# Nanobody mutations against an HPr family phosphocarrier protein

Target, an HPr family phosphocarrier protein from Lentisphaerota: MASKTVTIQNPHGIHVRPAMLIVKATQGYSGTITVCRPGETEINLNSALALMALALRLGDTVTVCVNGPDEKQKCNEISELIASKFDFPDT

Starting nanobody, numbered sequentially along its chain: QVQLQESGGGLVQAGGSLRLSCAASGRSFSFYDMGWFRQAPGKEREFVATISTDGSSTYYTDSVKGRFTISRDNAKNTVYLQMNSLKPDDTAVYYCAALVAGGDLSRSREDAVYWGQGTQVTVSS

The two are predicted to dock like this:
């Protein structure tokens, strides 16, 4: 198992578009990818609706856990994506 | 965060060639499909070409098939667009994009997570 905690950097948080992109990035992975807020129950990162229900906003933290093939690299990739700036605040 | 920087644009006569490069920073370059898009004045940004994460699959818009070739070098974190037989209609700002990888054959701009700042290509007749 690999885990990493990241901070949401997207100005409008994890709304429908970022959530769908994040879930799309997990498709085809044979292992398990979960996320949770600190001290909360994990959710499986295979549902955009479940991810949106976390109501992650700019500055919130979330822990990504990956269990499966190449889990350290996969955890880094998904964590980087979750912490991306999906919205372009300067445009 | 992945940062993208295009280069290689310029002025060329019709029938000429240019090679665009897009340098990516960050450790996750090989995680993304890469694409080229272009935007002519007064028009929306349109898809040009994409390449899969390992380079095994490419996809082109019809107007550039046979003339443009996308390639990538994951060791150098770089994607290329070789543009041959250029036409005045190819005049645009060309943007490099990092796209969330998947089985989706739609290579739309909505799949892009990161964009470069663009490089101008001008094809004179």
């Amino acid at each position: 198992m690999a885990s990493k905690t990241v901070t949401i950097q997207n100005p409008h948080g994890i709304h429908v578009r970022p959530a769908m992109l994040i879930v799309k990035a997990t498709q085809g992975y044979s292992g398990t990818i979960t996320v949770c807020r600190p001290g909360e129950t994990e959710i499986n990162l295979n549902s955009a609706l479940a991810l949106m229900a976390l109501a992650l906003r700019l500055g919130d933290t979330v822990t990504v856990c990956v269990n499966g093939p190449d889990e350290k690299q996969k955890c880094n990739e998904i964590s980087e994506l979750i912490a991306s700036k999906f919205d372009f605040p300067d445009t | 965060q992945v940062q993208l920087q295009e280069s290689g644009g310029g002025l060329v006569q019709a029938g000429g060639s240019l090679r665009l490069s897009c340098a990516a920073s960050g450790r996750s370059f090989s995680f993304y499909d890469m694409g080229w898009f272009r935007q002519a004045p007064g028009k929306e940004r349109e898809f040009v070409a994409t390449i899969s994460t390992d380079g095994s699959s490419t996809y082109y818009t019809d107007s550039v098939k046979g003339r443009f070739t996308i390639s990538r070098d994951n060791a150098k974190n770089t994607v290329y667009l070789q543009m041959n037989s250029l036409k005045p209609d190819d005049t645009a700002v060309y943007y490099c994009a990092a796209l969330v990888a998947g089985g989706d054959l739609s290579r739309s701009r909505e799949d892009a997570v990161y964009w470069g700042q663009g490089t101008q290509v001008t094809v004179s007749s």

All structures and binding effects here were computed, with a model scoring each interface, and none was measured.

## 1. Y32E

The nanobody's Tyr32, in CDR1, lightly touched Glu80 and Leu81 on a target helix. With glutamate there, the variant ranked far worse than the starting design. The model could not place it reliably, so its contacts are unknown. Losing the ring and bringing a negative charge near Glu80 may both have hurt.

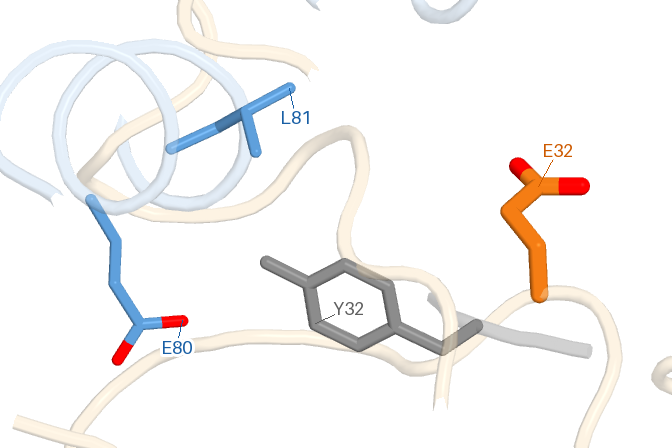
Y32E laid onto the earlier pose near Glu80 and Leu81, with the old side chain gray, the new one orange and target residues blue. In every panel, a dashed line is a polar contact in that particular model; only those that persist from model to model count as bonds in the text.

## 2. L105I

Leu105, in CDR3, had no consistent contact with the target. Changing it to isoleucine improved predicted binding, and this variant became the baseline. Ile105 made no lasting contact either, so the contacts do not explain the gain. A side chain branched closer to the backbone might influence the loop's shape.

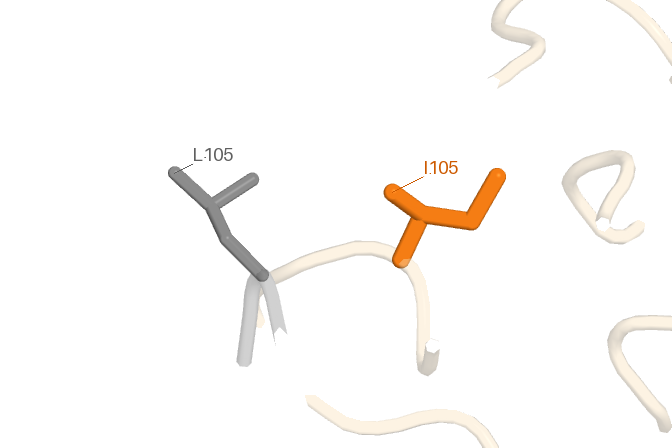
L105I, with the old binder laid onto the new pose and no target residue close enough to draw.

## 3. Y32L

Tyr32, at the edge of the target's Glu80 and Leu81, was changed to leucine. This variant scored below the baseline and was dropped.

Leu32 did not stay in touch with the target. The binder's Ser28 lost its hydrogen bond to Glu80, and Ala112 lost its backbone bond to the target's Arg17, although framework Trp115 gained packing against Asp87 and Pro89. Since an uncharged replacement also cost something, tyrosine's particular shape and reach probably mattered.

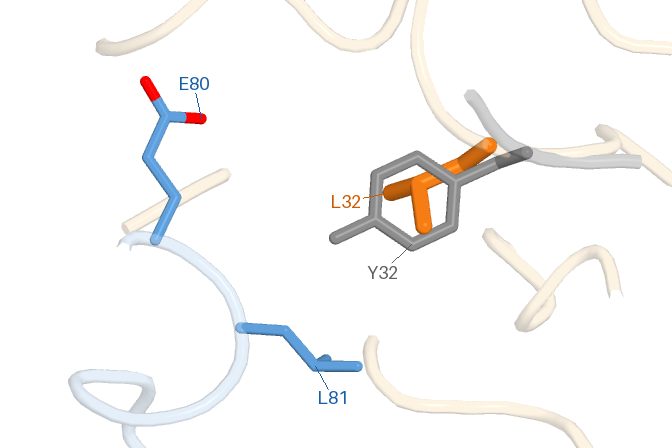
Y32L beside the target's Glu80 and Leu81.

## 4. R27L

Arg27 in CDR1, which only grazed the target's Glu80, was replaced by leucine. The variant ranked better and became the baseline, now carrying L105I and R27L.

Leu27 also just grazed Glu80, but contacts changed around it. Glu80 gained hydrogen bonds from the binder's Tyr32 and the Ser28 backbone. In CDR3, Val113 formed a backbone-to-backbone bond with the target's Asp87, while Ala112 lost its bond to Arg17. An arginine near a glutamate looks attractive, but this one formed no salt bridge, and leucine may have let CDR1 settle more favorably.

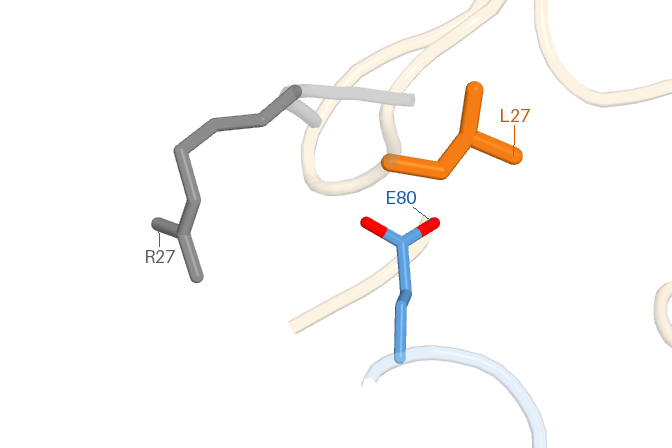
R27L near the target's Glu80, with the old binder laid onto the new pose.

## 5. V100P

Val100 in CDR3 rested against Leu21, Lys24, Ala25 and Leu81, a largely nonpolar patch on the target's helices. Proline in its place sharply reduced predicted binding.

Pro100 retained only Leu21, and new packing of the binder's Tyr32 against Glu80 did not compensate. Proline is nonpolar too, but its ring ties back to the backbone and restricts it, which likely kept it from filling the patch as valine's branches had.

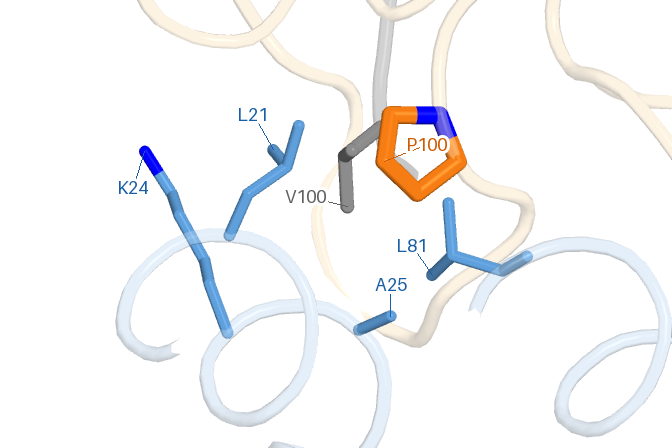
V100P with the target's Leu21, Lys24, Ala25 and Leu81.

## 6. F31Y

Phe31 in CDR1 lay along Asn76, Glu77 and Glu80 of a target helix. Substituting tyrosine left predicted binding essentially unchanged, and the baseline kept phenylalanine. Tyr31 packed against the same residues, suggesting that the ring did the work and that the added hydroxyl was tolerated without contributing much.

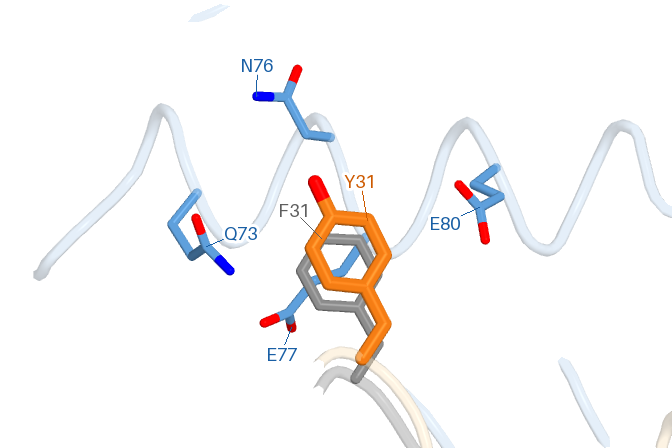
F31Y with the target's Gln73, Asn76, Glu77 and Glu80.

## 7. V113Y

Val113 in CDR3 packed against the target's Leu81 and Phe86, and its backbone bonded to that of Asp87. The tyrosine variant was far inferior by the score. No trustworthy pose emerged, so any explanation is tentative. The hydrophobic spot may have had too little room for a large ring while the neighboring backbones stayed paired.

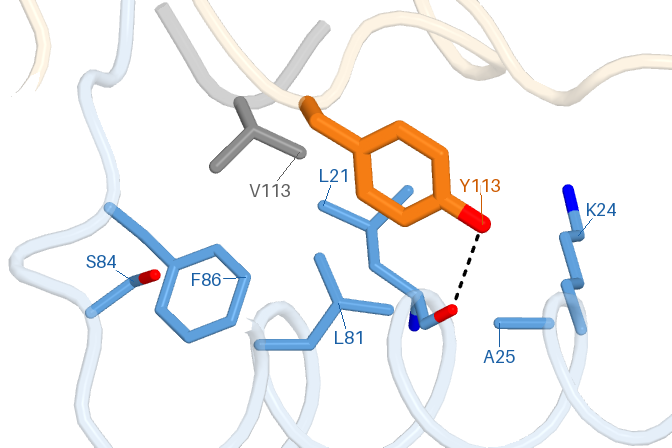
V113Y with the target's Leu21, Lys24, Ala25, Leu81, Ser84 and Phe86.

## 8. F31E

Glutamate replaced Phe31, whose ring covered the target's Asn76, Glu77 and Glu80. The result scored far below the baseline. Glu31 packed only against Glu77, putting like charges close together. The lost ring surface was a likely cause, with repulsion from this acidic helix possibly adding to it.

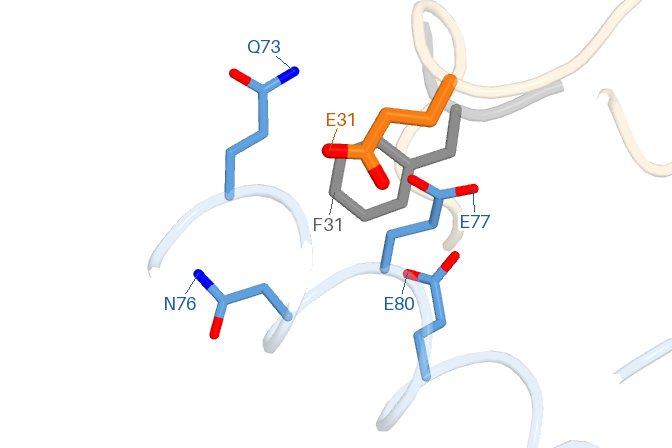
F31E with the target's Gln73, Asn76, Glu77 and Glu80.

## 9. A101L

Ala101 in CDR3, which brushed the target's Lys24 and Ala25, was enlarged to leucine. The variant ranked worse.

Leu101 did no more than brush Lys24. The binder's Val100 lost its packing against Leu21 and Asp111 lost its packing against Lys24, though Phe31 gained Leu81. The extra bulk seems to have disturbed useful neighbors without finding a pocket of its own.

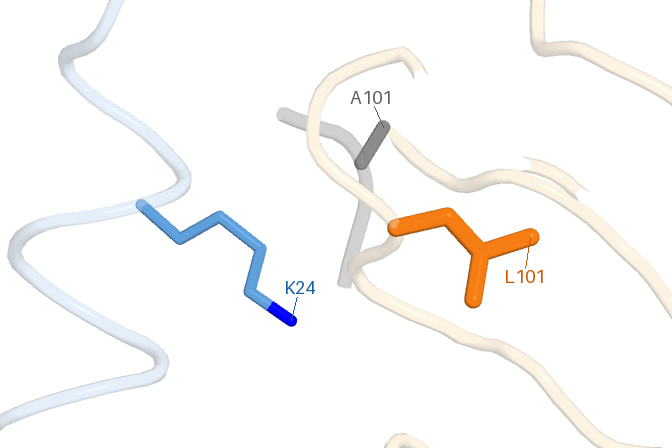
A101L near the target's Lys24, with the old binder laid onto the new pose.

## 10. F31V

Phe31, spanning the target's Asn76, Glu77 and Glu80, was shortened to valine. Predicted binding was greatly reduced. Val31 reached only Glu77. Because valine is uncharged, this suggested that losing the broad ring was costly even without any repulsion.

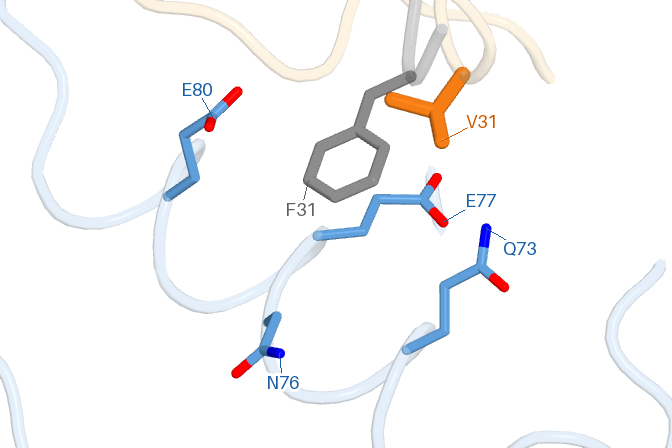
F31V with the target's Gln73, Asn76, Glu77 and Glu80.

## 11. S106N

Ser106 in CDR3 made marginal contact with the target's Lys24. With asparagine there, the variant was inferior by the score. Asn106 had no persistent target contact, and the binder's Asp111 no longer packed against Lys24. As with A101L, a larger residue near this lysine may have unsettled the surrounding loop.

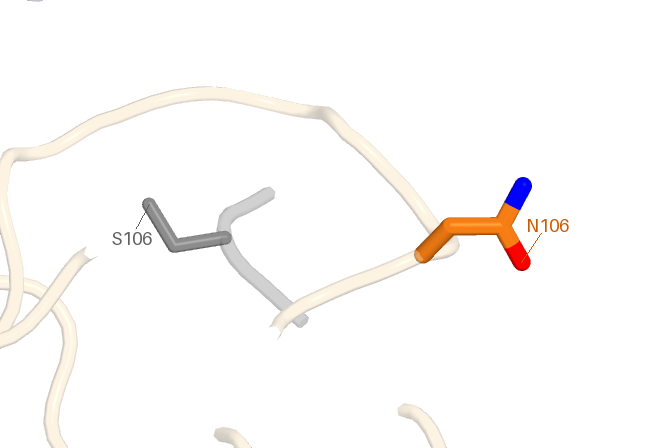
S106N, with the old binder laid onto the new pose and no target residue near enough to show.

## 12. S28Y

Ser28 in CDR1 hydrogen-bonded to the target's Glu80 through both its side chain and its backbone. The tyrosine variant ranked about level with the baseline and was not carried forward.

Tyr28 kept the backbone bond and traded the side-chain bond for packing against Asn76, Glu77 and Glu80. The binder's Phe31 gained Leu81, and the Glu110 and Ala112 backbones bonded to the target's Arg17. However, Asp111 lost its packing against Lys24, and both Val113's backbone bond and Trp115's packing with Asp87 disappeared. The gains and losses apparently cancelled.

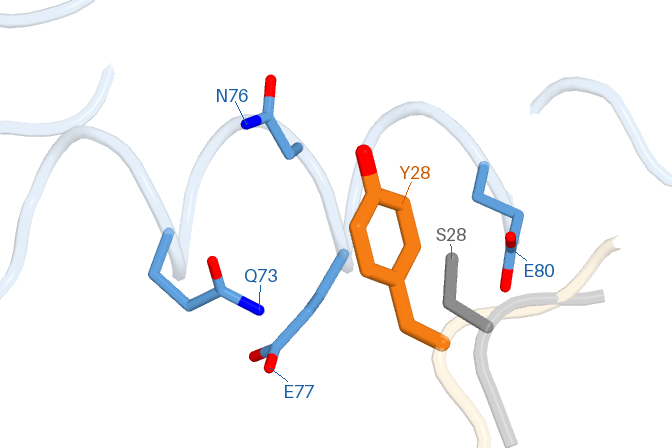
S28Y with the target's Gln73, Asn76, Glu77 and Glu80.

## 13. D111I

Asp111 in CDR3 packed against the target's Lys24, with which it had formed a salt bridge in the starting design. Changing it to isoleucine gave a variant that ranked far worse.

Ile111 only skimmed Leu21, and the binder's Val100 lost contact with Leu81. Although the baseline showed no salt bridge here, a negative side chain beside the lysine probably still helped, and isoleucine found little hydrophobic contact in exchange.

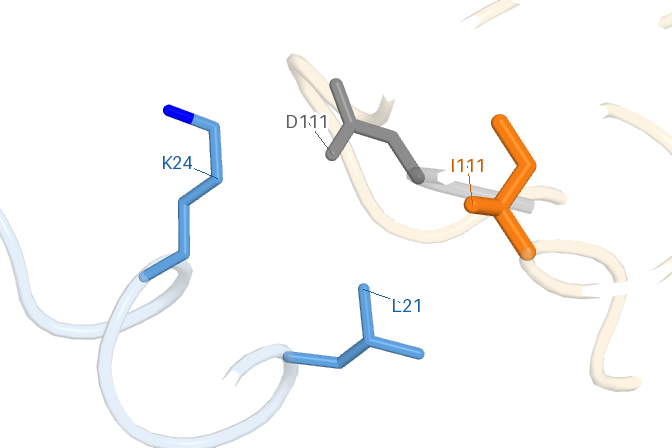
D111I with the target's Leu21 and Lys24.

## 14. F31L

Leucine took the place of Phe31, which lay against the target's Asn76, Glu77 and Glu80. It scored far below the baseline. Like valine, Leu31 kept only Glu77. A sizeable hydrophobic side chain was evidently not enough, which pointed to the flat aromatic face as the useful feature.

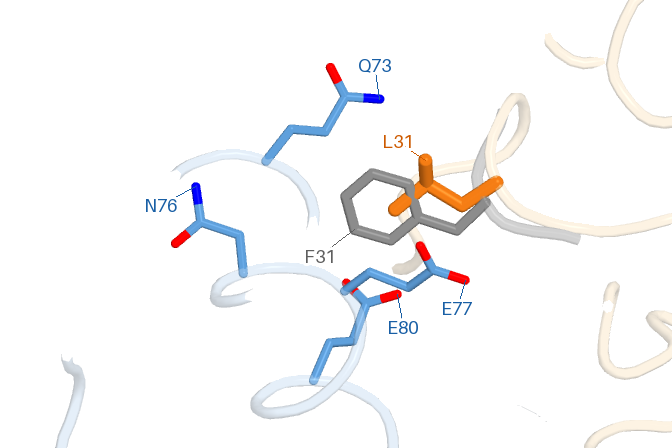
F31L with the target's Gln73, Asn76, Glu77 and Glu80.

## 15. F31R

This mutation exchanged the Phe31 ring, packed along the target's Asn76, Glu77 and Glu80, for a positively charged arginine. Predicted binding fell steeply.

The new contacts looked appealing. Arg31 formed salt bridges with Asp70 and Glu77, hydrogen-bonded to Gln73 and packed against Glu77, while the binder's Glu110 and Ala112 backbones bonded to Arg17. But packing on Asn76 and Glu80 was gone, as were Val113's backbone bond and Trp115's packing with Asp87. Surface salt bridges compete with water, and these probably could not make up for the missing ring.

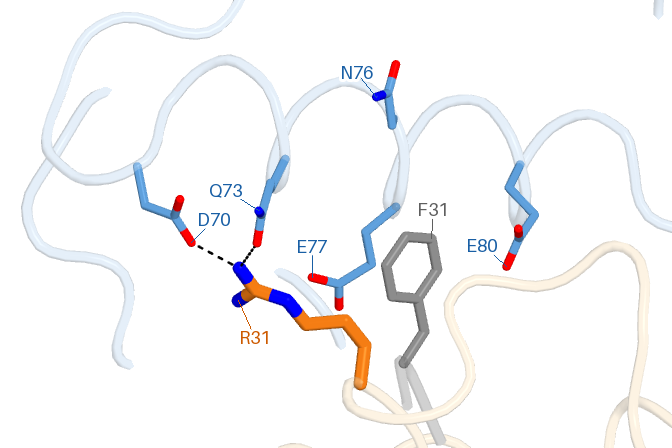
F31R with the target's Asp70, Gln73, Asn76, Glu77 and Glu80.

## 16. Y114D

Tyr114, at the end of CDR3, hydrogen-bonded to Ser84 in a target loop. Aspartate at this position ranked worse than the baseline.

Asp114 had no regular contact with the target. The binder's Val113 lost its backbone bond to Asp87, Trp115 lost its packing against that residue, and Val100 lost Leu81. Replacing a ring with a short acid near the target's own Asp87 may have loosened this end of the interface.

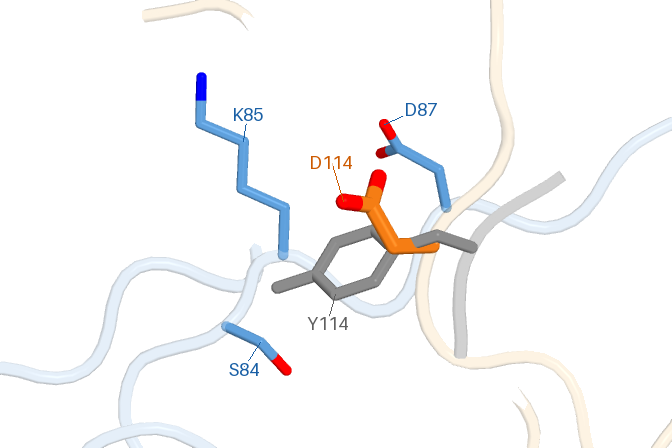
Y114D with the target's Ser84, Lys85 and Asp87.

## 17. Y32W

Tyr32, which had hydrogen-bonded to the target's Glu80 since R27L, was enlarged to tryptophan. The variant scored below the baseline.

Trp32 also bonded to Glu80 and added packing against Leu81, but the binder's Val113 lost its own contact with Leu81. The larger ring may simply have competed for that leucine. Tyrosine seemed to fit best, having outranked acidic, aliphatic and larger aromatic replacements.

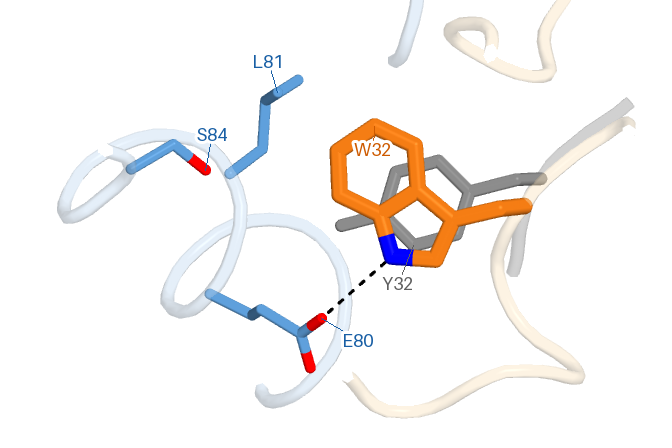
Y32W with the target's Glu80, Leu81 and Ser84.

## 18. Y114H

Histidine replaced Tyr114, the CDR3 residue hydrogen-bonded to the target's Ser84. This variant was superior by the score and became the baseline, adding Y114H to L105I and R27L.

His114 made only slight contact with Ser84, Lys85 and Asp87, so the contacts offer no clear reason for the gain. The Ser84 bond was evidently dispensable. Unlike aspartate, histidine keeps a ring and brings no negative charge, and it left the neighboring contacts with Asp87 intact.

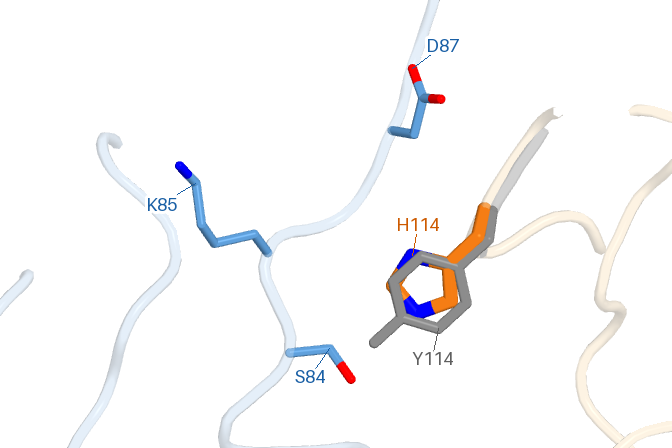
Y114H with the target's Ser84, Lys85 and Asp87.

## 19. E110Q

Glu110 in CDR3, which barely reached the target's Leu21, was changed to neutral glutamine. Predicted binding stayed about the same, and the mutation was not kept.

Gln110 hydrogen-bonded to the target's Arg17, and the binder's Trp115 gained a bond to the Asp87 backbone. Phe31 gained Leu81 but lost Asn76 and Glu80, and Gly103 lost its backbone bond with the target's Gln27. These shifts appeared to offset each other, and the charge at position 110 seemed unimportant.

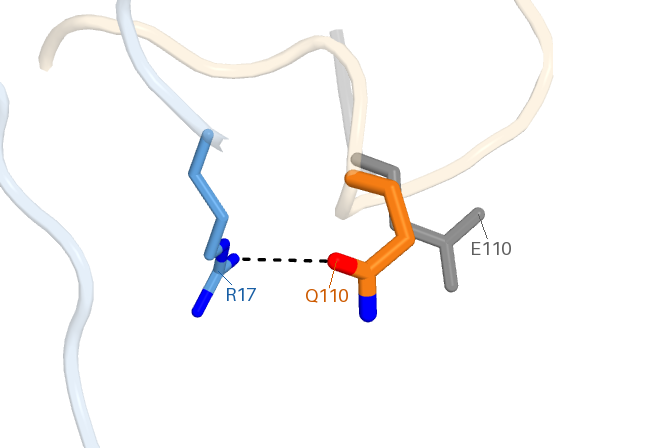
E110Q with the target's Arg17.

## The final design and what the target favors

The best design carried R27L, L105I and Y114H. It ranked far better than the starting nanobody, and its interface was predicted with confidence.

Final sequence: QVQLQESGGGLVQAGGSLRLSCAASGLSFSFYDMGWFRQAPGKEREFVATISTDGSSTYYTDSVKGRFTISRDNAKNTVYLQMNSLKPDDTAVYYCAALVAGGDISRSREDAVHWGQGTQVTVSS

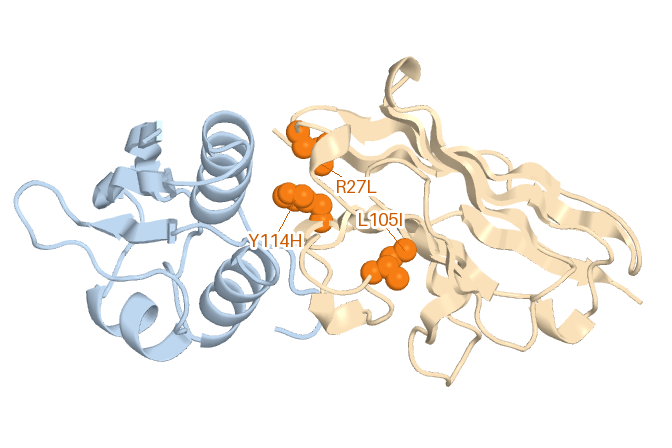
The whole final complex, with the target pale blue, the binder pale orange and side chains that differ from the start as orange spheres.

Along the target's Asn76, Glu77 and Glu80, the predictions favored an aromatic ring at binder position 31, either phenylalanine or tyrosine. Glu80 took hydrogen bonds from Ser28 and Tyr32. Tyrosine was preferred at 32, while 28 tolerated either serine or tyrosine.

On the target's nonpolar surface, they favored compact valines, with Val100 against Leu21, Lys24, Ala25 and Leu81, and Val113 against Leu81 and Phe86. Near Lys24, they favored aspartate at 111 and small residues at 101 and 106. The modelled interface also included backbone pairing of the binder's Gly103 with Gln27 and Val113 with Asp87, plus Trp115 against Asp87 and Pro89.

The predictions argued against nonaromatic residues at 31, even one that formed salt bridges, and against acids at 32 or 114, near the target's own acidic residues. Proline at 100, a bulky ring at 113 and isoleucine at 111 were also heavily penalized. The gains came from leucine at 27, isoleucine at 105 and histidine at 114, all with little or no direct target contact, so the predictions favored preserving the central contacts and tuning the residues around them.